User: The target is a bacterial DinB-like domain-containing protein.

Target sequence: MQDIVQQLRSIIATVEPELSRLSETDVAFKPGPDEWSKKEILGHLIDSASNNHQRFVRAVNHVAAEFPTYNQREWVRIQRCNERPWSSLVALWTAYNDHLSHIIERIPEDAEASPCNIGKEDPVPLDFVVKDYLVHLRLHLKDILEKQI

Starting minibinder sequence: GESRAERMADDPNQSFQYDVLSKRIMKDTGATPEEAGKQIDKMSSAEFRAAYFEAAEDVWNNSFLGKLFQ

Co-folded model of the target and the binder:
Amino acid sequence: MQDIVQQLRSIIATVEPELSRLSETDVAFKPGPDEWSKKEILGHLIDSASNNHQRFVRAVNHVAAEFPTYNQREWVRIQRCNERPWSSLVALWTAYNDHLSHIIERIPEDAEASPCNIGKEDPVPLDFVVKDYLVHLRLHLKDILEKQI
Amino acid sequence: GESRAERMADDPNQSFQYDVLSKRIMKDTGATPEEAGKQIDKMSSAEFRAAYFEAAEDVWNNSFLGKLFQ
């Protein structure tokens, strides 16, 4: 887990300033009615943080191995992320990931193989869930910042 | 019935993982979306997870943002 923690912290520190300099006009732009703006993508990353926060804690607690999926598009729609100030979304995303890095760093070794049932798929170990969180975050950040100088 | 790959593509939590891996297969082999789905159908869960991470790492390492961390 230490390598994942170091990567997450490095990404937060490097990416937060780049996100903060994007303009409201740029980040609010929707390419089409069914396509997410950058604000909505970041809102989706906040939803991912929220859902994985619960998954990490519950998996370590050994109370339940079964976790819900969620309707990503409906969550973004209901929360109306495009109506939030960009700076507010960036601040929440940054703070939440700082908190998640603290939690991940303290996952006991004996919990890393804990089975997690997400939806109806075969169980996956907690260490996969943690690594997948980082992978998903990285690739969405790439999409927000692609071809930004 | 609906194949495993089709269920993954339709699942909001797994559609991201499926999309990443199917695009890698199509890029590497020239496969159609349907052919990539059939390859994914043949994978065990462990094989899928390993292939997904490899595909995602490649996308990251070749991206502008990912190169800042090289």

Expert: All structures here are computed, and every effect on binding is a judgment drawn from a modelled interface, not a measurement.

User: What happens when the binder takes p.Phe64Val and p.Phe69Trp in the first round?

Expert: The pair is predicted to weaken binding. Binder Phe64 only grazes target Gln148, whereas Val64 rests against target Glu146 and makes a backbone hydrogen bond to it. In the same binder helix, Trp69 keeps phenylalanine's contacts with target Ser10, Ile11 and Thr14 and adds a hydrogen bond to Ser10. These gains do not explain the decline, and the starting design remains the running best.

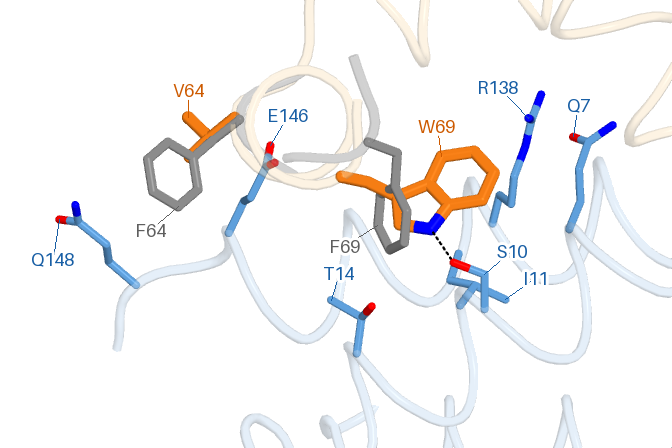
Binder p.Phe64Val and p.Phe69Trp near target Ser10, Ile11, Thr14 and Glu146, with old side chains gray, new ones orange and target residues blue. Here and below, any dashes link polar atoms that lie close in one sampled model; some don't hold up in repeat predictions, and the text doesn't count them.

User: What about p.Val59Ala with p.Phe69Leu?

Expert: This is computed to be unfavorable. Binder Val59 sits against target Leu139 and Lys142, which the shorter alanine hardly reaches. Binder Leu69 meets the same three target residues as phenylalanine. Both substitutions remove nonpolar bulk, so looser packing is a plausible cause, and neither is kept.

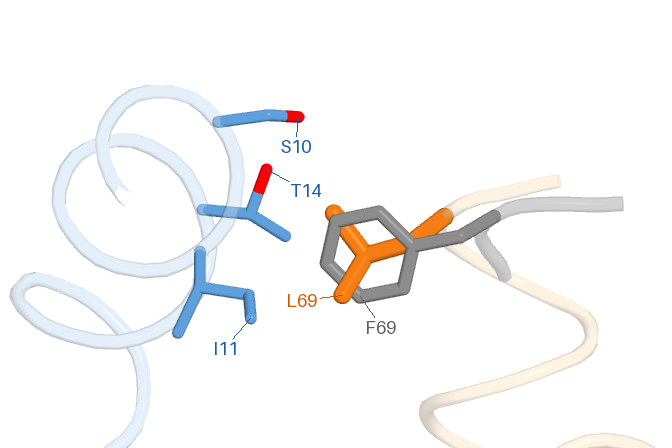
Binder p.Phe69Leu beside target Ser10, Ile11 and Thr14.

User: And p.Gln14Phe with p.Phe69Tyr?

Expert: Together they are expected to hurt binding. Binder Phe14 retains glutamine's contact with target Glu121 and also reaches Val124. Binder Tyr69 stays on target Ser10, Ile11 and Thr14, adding a hydrogen bond to Thr14. Elsewhere, binder Ser45 loses its hydrogen bond to target Asp122, which may offset the gains. The running best is unchanged.

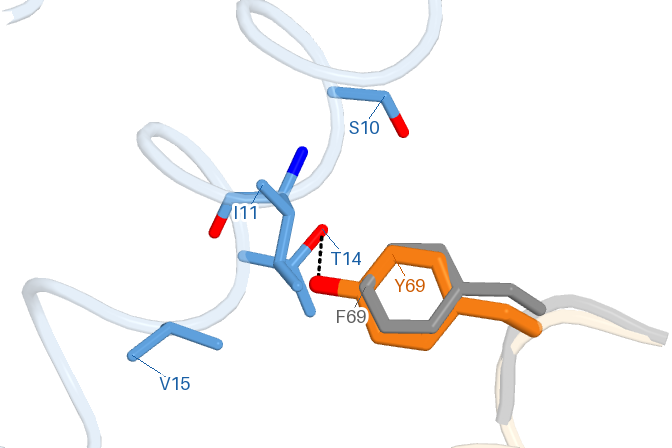
Binder p.Phe69Tyr with target Ser10, Ile11, Thr14 and Val15.

User: How does p.Leu65Ala do alone?

Expert: It is predicted to be tolerated, with little change. Binder Leu65 nestles among target Val15, Leu141, Lys142 and Leu145, while alanine reaches only Leu145. Neighbors may compensate, since binder Phe69 picks up target Val15 and binder Trp60 picks up target Lys142. With no clear gain, leucine stays.

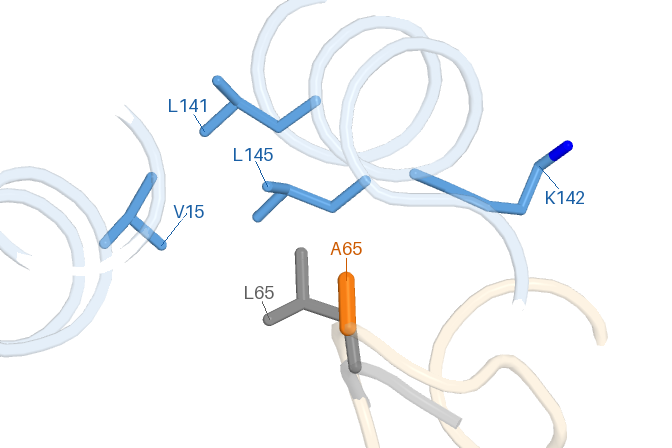
Binder p.Leu65Ala among target Val15, Leu141, Lys142 and Leu145.

User: What do p.Gln17His and p.Glu57Trp do?

Expert: Predicted binding is about the same. Binder His17 preserves glutamine's hydrogen bond to target Asp132 and adds packing against that residue and Phe128. Binder Trp57 gives up glutamate's salt bridge to target Arg138, while binder Asp11 gains one to target Arg55. Gains and losses may cancel, and the pair is not carried forward.

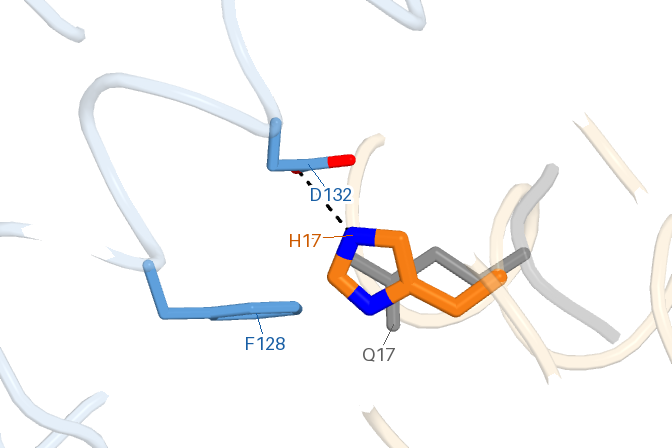
Binder p.Gln17His next to target Phe128 and Asp132.

User: What follows from p.Phe16His and p.Phe64Leu?

Expert: These are predicted to strengthen binding. Binder Phe16, in the second helix, lies against target His136, Leu139 and His140. Histidine keeps the first two contacts and hydrogen-bonds to target Asp132, so a polar ring may suit this partly polar surface. Binder Leu64 trades a glancing contact with target Gln148 for packing and a backbone hydrogen bond at Glu146. This round cannot divide the credit, and both substitutions enter the running best.

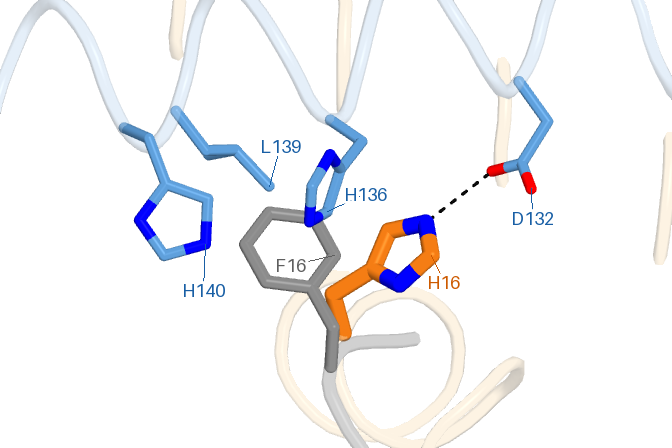
Binder p.Phe16His with target Asp132, His136, Leu139 and His140.

User: On that design, what about p.Gln14Tyr with p.Phe69Tyr?

Expert: The combination is predicted to be very damaging. Binder Tyr14 still touches target Glu121 and adds a hydrogen bond to the backbone of Ile118, but neighboring binder Asn13 loses its hydrogen bond to Glu121. Binder Tyr69 holds only target Ile11, letting go of Ser10 and Thr14. Disruption at either site could contribute, and both substitutions are dropped.

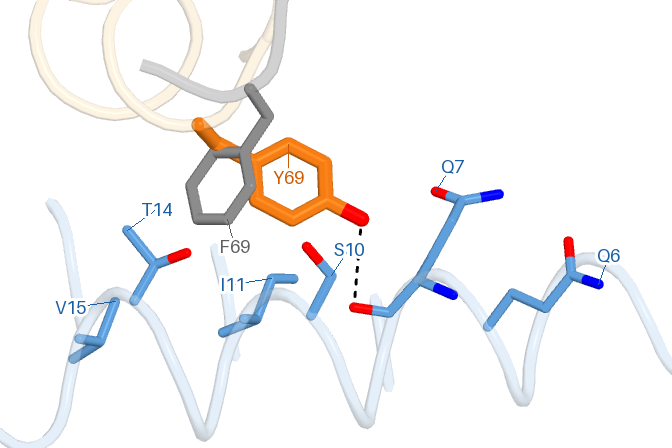
Binder p.Phe69Tyr near target Ser10, Ile11 and Thr14.

User: What if p.Leu64Phe restores the original residue there?

Expert: The reversal is computed to be unfavorable. Both binder residues touch target Glu146 and make the backbone hydrogen bond to it, so the contacts offer no explanation. The comparison does isolate position 64, showing that the predictions prefer leucine in this design, and it stays.

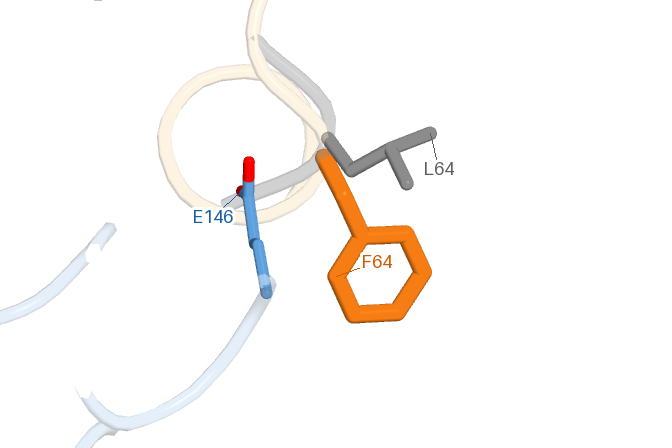
Binder p.Leu64Phe beside target Glu146.

User: How do p.Phe53Pro and p.Glu57Lys fare?

Expert: They are expected to hurt binding badly. Binder Phe53, in the fourth helix, lies on target Lys131 and Val135, whereas proline just brushes Phe128. Binder Lys57 loses the salt bridge to target Arg138 and finds no stable partner, and the binder shifts position. Proline may distort the helix, and lysine may be repelled by the arginine. Neither is retained.

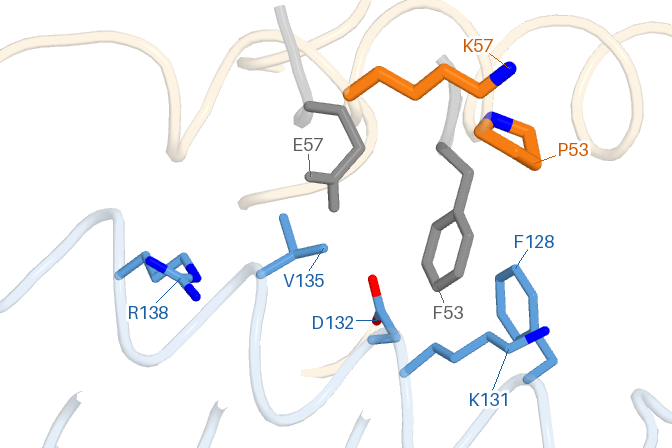
Binder p.Phe53Pro and p.Glu57Lys with target Phe128, Lys131, Val135 and Arg138.

User: And p.His16Tyr together with p.Phe53Gln?

Expert: Weaker binding is predicted. Binder Tyr16 keeps histidine's hydrogen bond to target Asp132 and its contacts with His136 and Leu139. Binder Gln53 leaves target Lys131 and Val135 for Phe128, while binder Asn13 loses its hydrogen bonds to target Arg55 and Glu121. Glutamine may cover the nonpolar patch poorly, though its effect is not isolated. The running best stands.

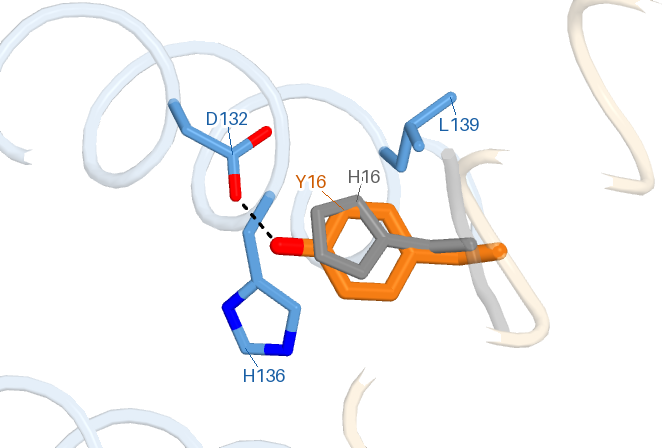
Binder p.His16Tyr with target Asp132, His136 and Leu139.

User: What does p.Phe69Tyr do by itself?

Expert: On its own, it is predicted to weaken binding. Binder Tyr69 keeps phenylalanine's contacts with target Ser10 and Ile11 but loses Thr14. The added hydroxyl may be awkward to accommodate against this target helix. Even in the round where it found a hydrogen bond, the design did not benefit overall. Phenylalanine stays.

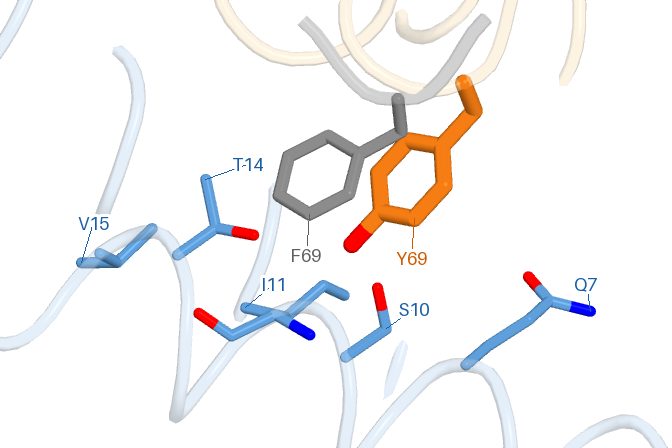
Binder p.Phe69Tyr facing target Ser10, Ile11 and Thr14.

User: What about p.Asn13Tyr and p.Phe53Arg?

Expert: The pair is computed to be strongly unfavorable. Binder Asn13 hydrogen-bonds to target Arg55 and Glu121, whereas tyrosine loses both bonds and only leans on Ile118. Binder Arg53 exchanges packing on target Lys131 and Val135 for Phe128, and puts a positive charge close to that lysine. Lost hydrogen bonds and repulsion could both matter, and neither substitution is kept.

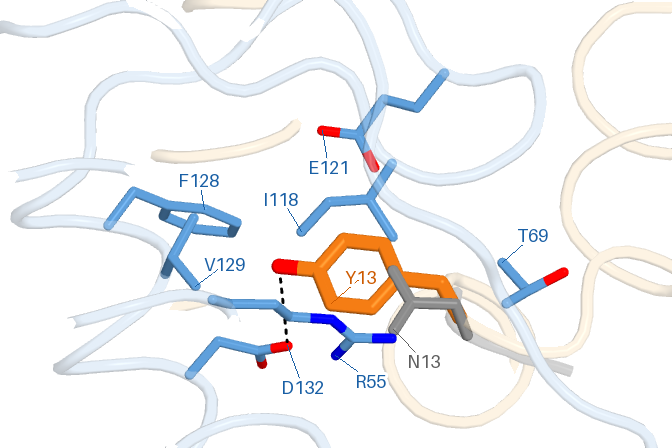
Binder p.Asn13Tyr near target Arg55, Ile118 and Glu121.

User: How about p.Gln17Lys with p.Leu68Met?

Expert: These are expected to hurt. Binder Lys17 keeps glutamine's packing on target Phe128 and Asp132, and replaces the hydrogen bond to Asp132 with a salt bridge. Binder Met68, like leucine, scarcely meets target Thr14. Binder Asn13 loses packing against target Ile118 and Glu121, which may outweigh the new charge pair. The running best is unchanged.

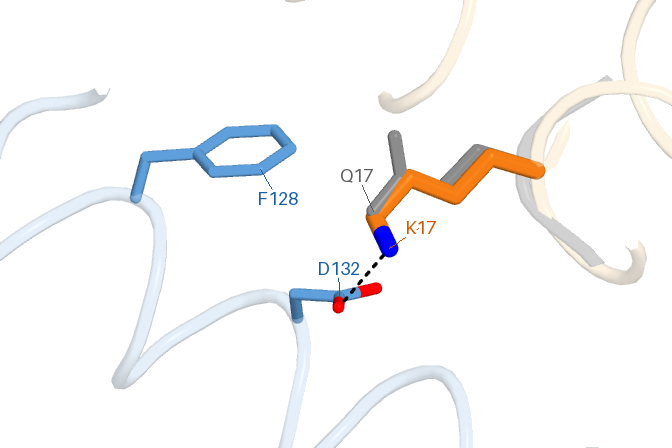
Binder p.Gln17Lys beside target Phe128 and Asp132.

User: What comes of p.Asn13Phe and p.Gln17Tyr?

Expert: A large loss of binding strength is predicted. Binder Phe13 cannot make asparagine's side-chain hydrogen bonds to target Arg55 and Glu121, and touches only target Thr69. Binder Tyr17 still bonds to target Asp132 but loses Phe128. Both designs with an aromatic ring at binder position 13 fare poorly, suggesting that it suits a slimmer polar residue, though each carries a second substitution. This pair is dropped too.

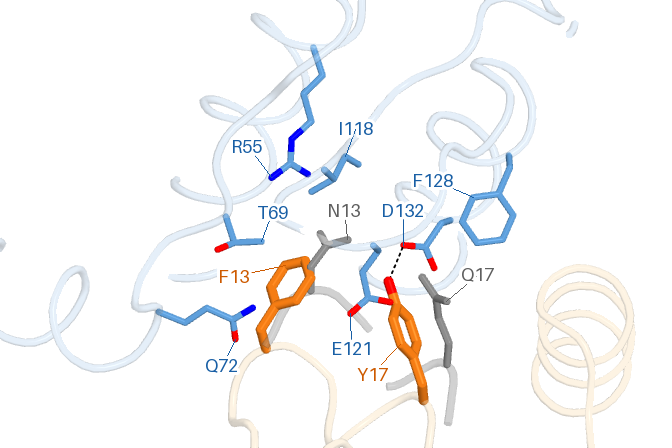
Binder p.Asn13Phe and p.Gln17Tyr with target Arg55, Thr69, Glu121, Phe128 and Asp132.

User: And p.Asn13Glu alone?

Expert: It is computed to be roughly neutral. Binder Glu13 forms a salt bridge with target Arg55, keeps Ile118 and reaches Thr69, but gives up asparagine's hydrogen bond to Glu121. Attraction to the arginine may balance the loss of that acidic partner. Asparagine remains in the running best.

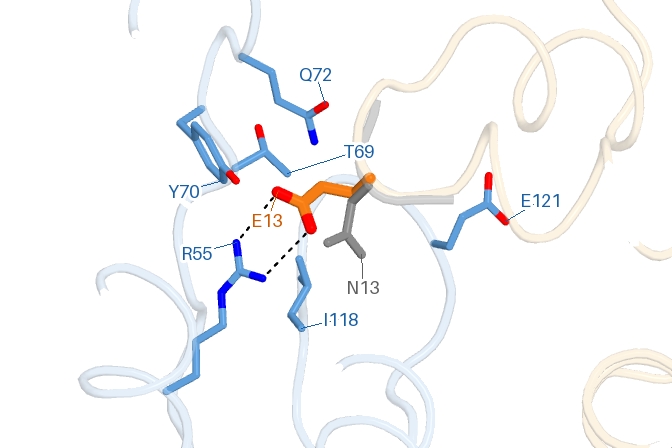
Binder p.Asn13Glu with target Arg55, Thr69, Ile118 and Glu121.

User: What is the effect of p.Leu65His?

Expert: It is predicted to be severely damaging. In the running best, binder Leu65 contacts target Leu141, Lys142 and Leu145. Histidine keeps only Leu145 of these and forms side-chain hydrogen bonds to target Glu18 and Glu146. Since alanine was tolerated earlier, the trouble may be a polar group at a largely hydrophobic site, more than lost packing alone. Leucine stays.

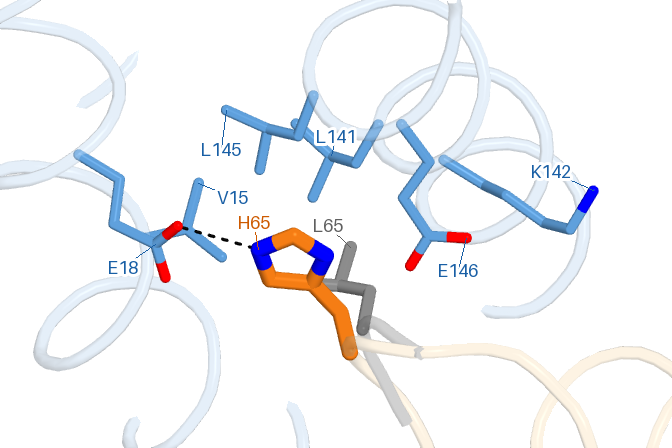
Binder p.Leu65His among target Glu18, Leu141, Lys142, Leu145 and Glu146.

User: And p.Leu65Thr?

Expert: Threonine is expected to hurt, though less than histidine. Binder Thr65 retains the backbone hydrogen bond to target Glu146 and adds a side-chain one, but loses leucine's contacts with Leu141, Lys142 and Leu145. This again suggests a preference for nonpolar residues here, and the substitution is not kept.

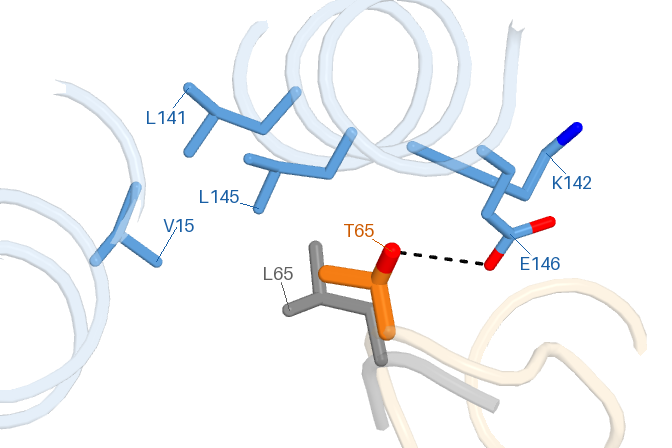
Binder p.Leu65Thr near target Leu141, Lys142, Leu145 and Glu146.

User: What does p.Asn13Gln do?

Expert: It is predicted to be advantageous. Binder Gln13 leaves asparagine's partners, target Arg55, Ile118 and Glu121, and hydrogen-bonds to target Ser48, His136 and Asp132, including the aspartate's backbone. One extra methylene seems to bring the amide within reach of this polar cluster. Unlike glutamate, that amide can donate as well as accept hydrogen bonds. Binder Glu2 and Arg4 also gain salt bridges to target Lys120 and Glu121, respectively, while binder His16 loses its bond to target Asp132. The substitution joins the running best.

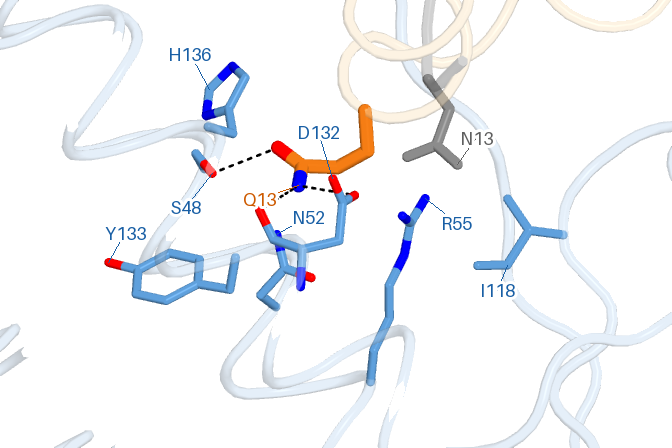
Binder p.Asn13Gln with target Ser48, Arg55, Asp132 and His136.

User: Which design is best overall?

Expert: The one carrying p.Asn13Gln, p.Phe16His and p.Phe64Leu, which is predicted to bind much better than the start, with a confidently modelled interface.

Its sequence: GESRAERMADDPQQSHQYDVLSKRIMKDTGATPEEAGKQIDKMSSAEFRAAYFEAAEDVWNNSLLGKLFQ

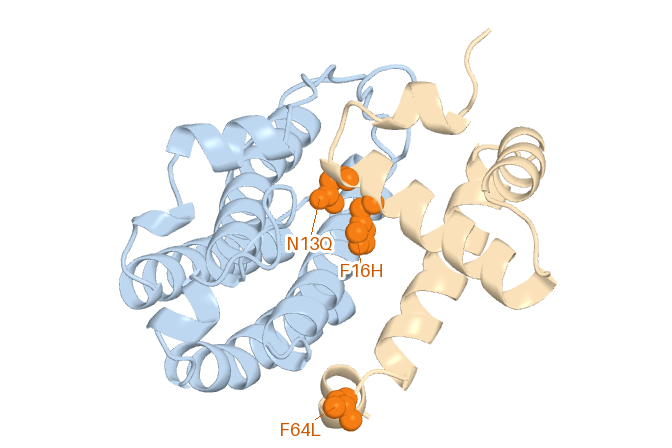
The whole final complex, with the target pale blue, the binder pale orange and side chains that differ from the start as orange spheres.

User: What does this target want from a binder?

Expert: The predictions favor neutral polar side chains around target Asp132 and His136. Glutamine does best at binder position 13, with binder His16 and Gln17 alongside, although histidine's own benefit is never isolated.

Beside that cluster, they favor keeping binder Tyr52 and Phe53 over target Phe128 and Val135, and binder Val59 and Trp60 against target Leu139. Binder Glu57 complements target Arg138, though that salt bridge appears replaceable. In the binder's last helix, they prefer leucine at 64, a nonpolar residue at 65 near target Leu141 and Leu145, and phenylalanine at 69 against target Ser10, Ile11 and Thr14.

They disfavor histidine or threonine at binder position 65 and tyrosine at 69. On weaker evidence from paired substitutions, they also disfavor aromatic rings at 13 and 14, and proline, glutamine or arginine at 53. An extra hydrogen bond or salt bridge does not reliably improve predicted binding, especially when existing packing is lost along the way.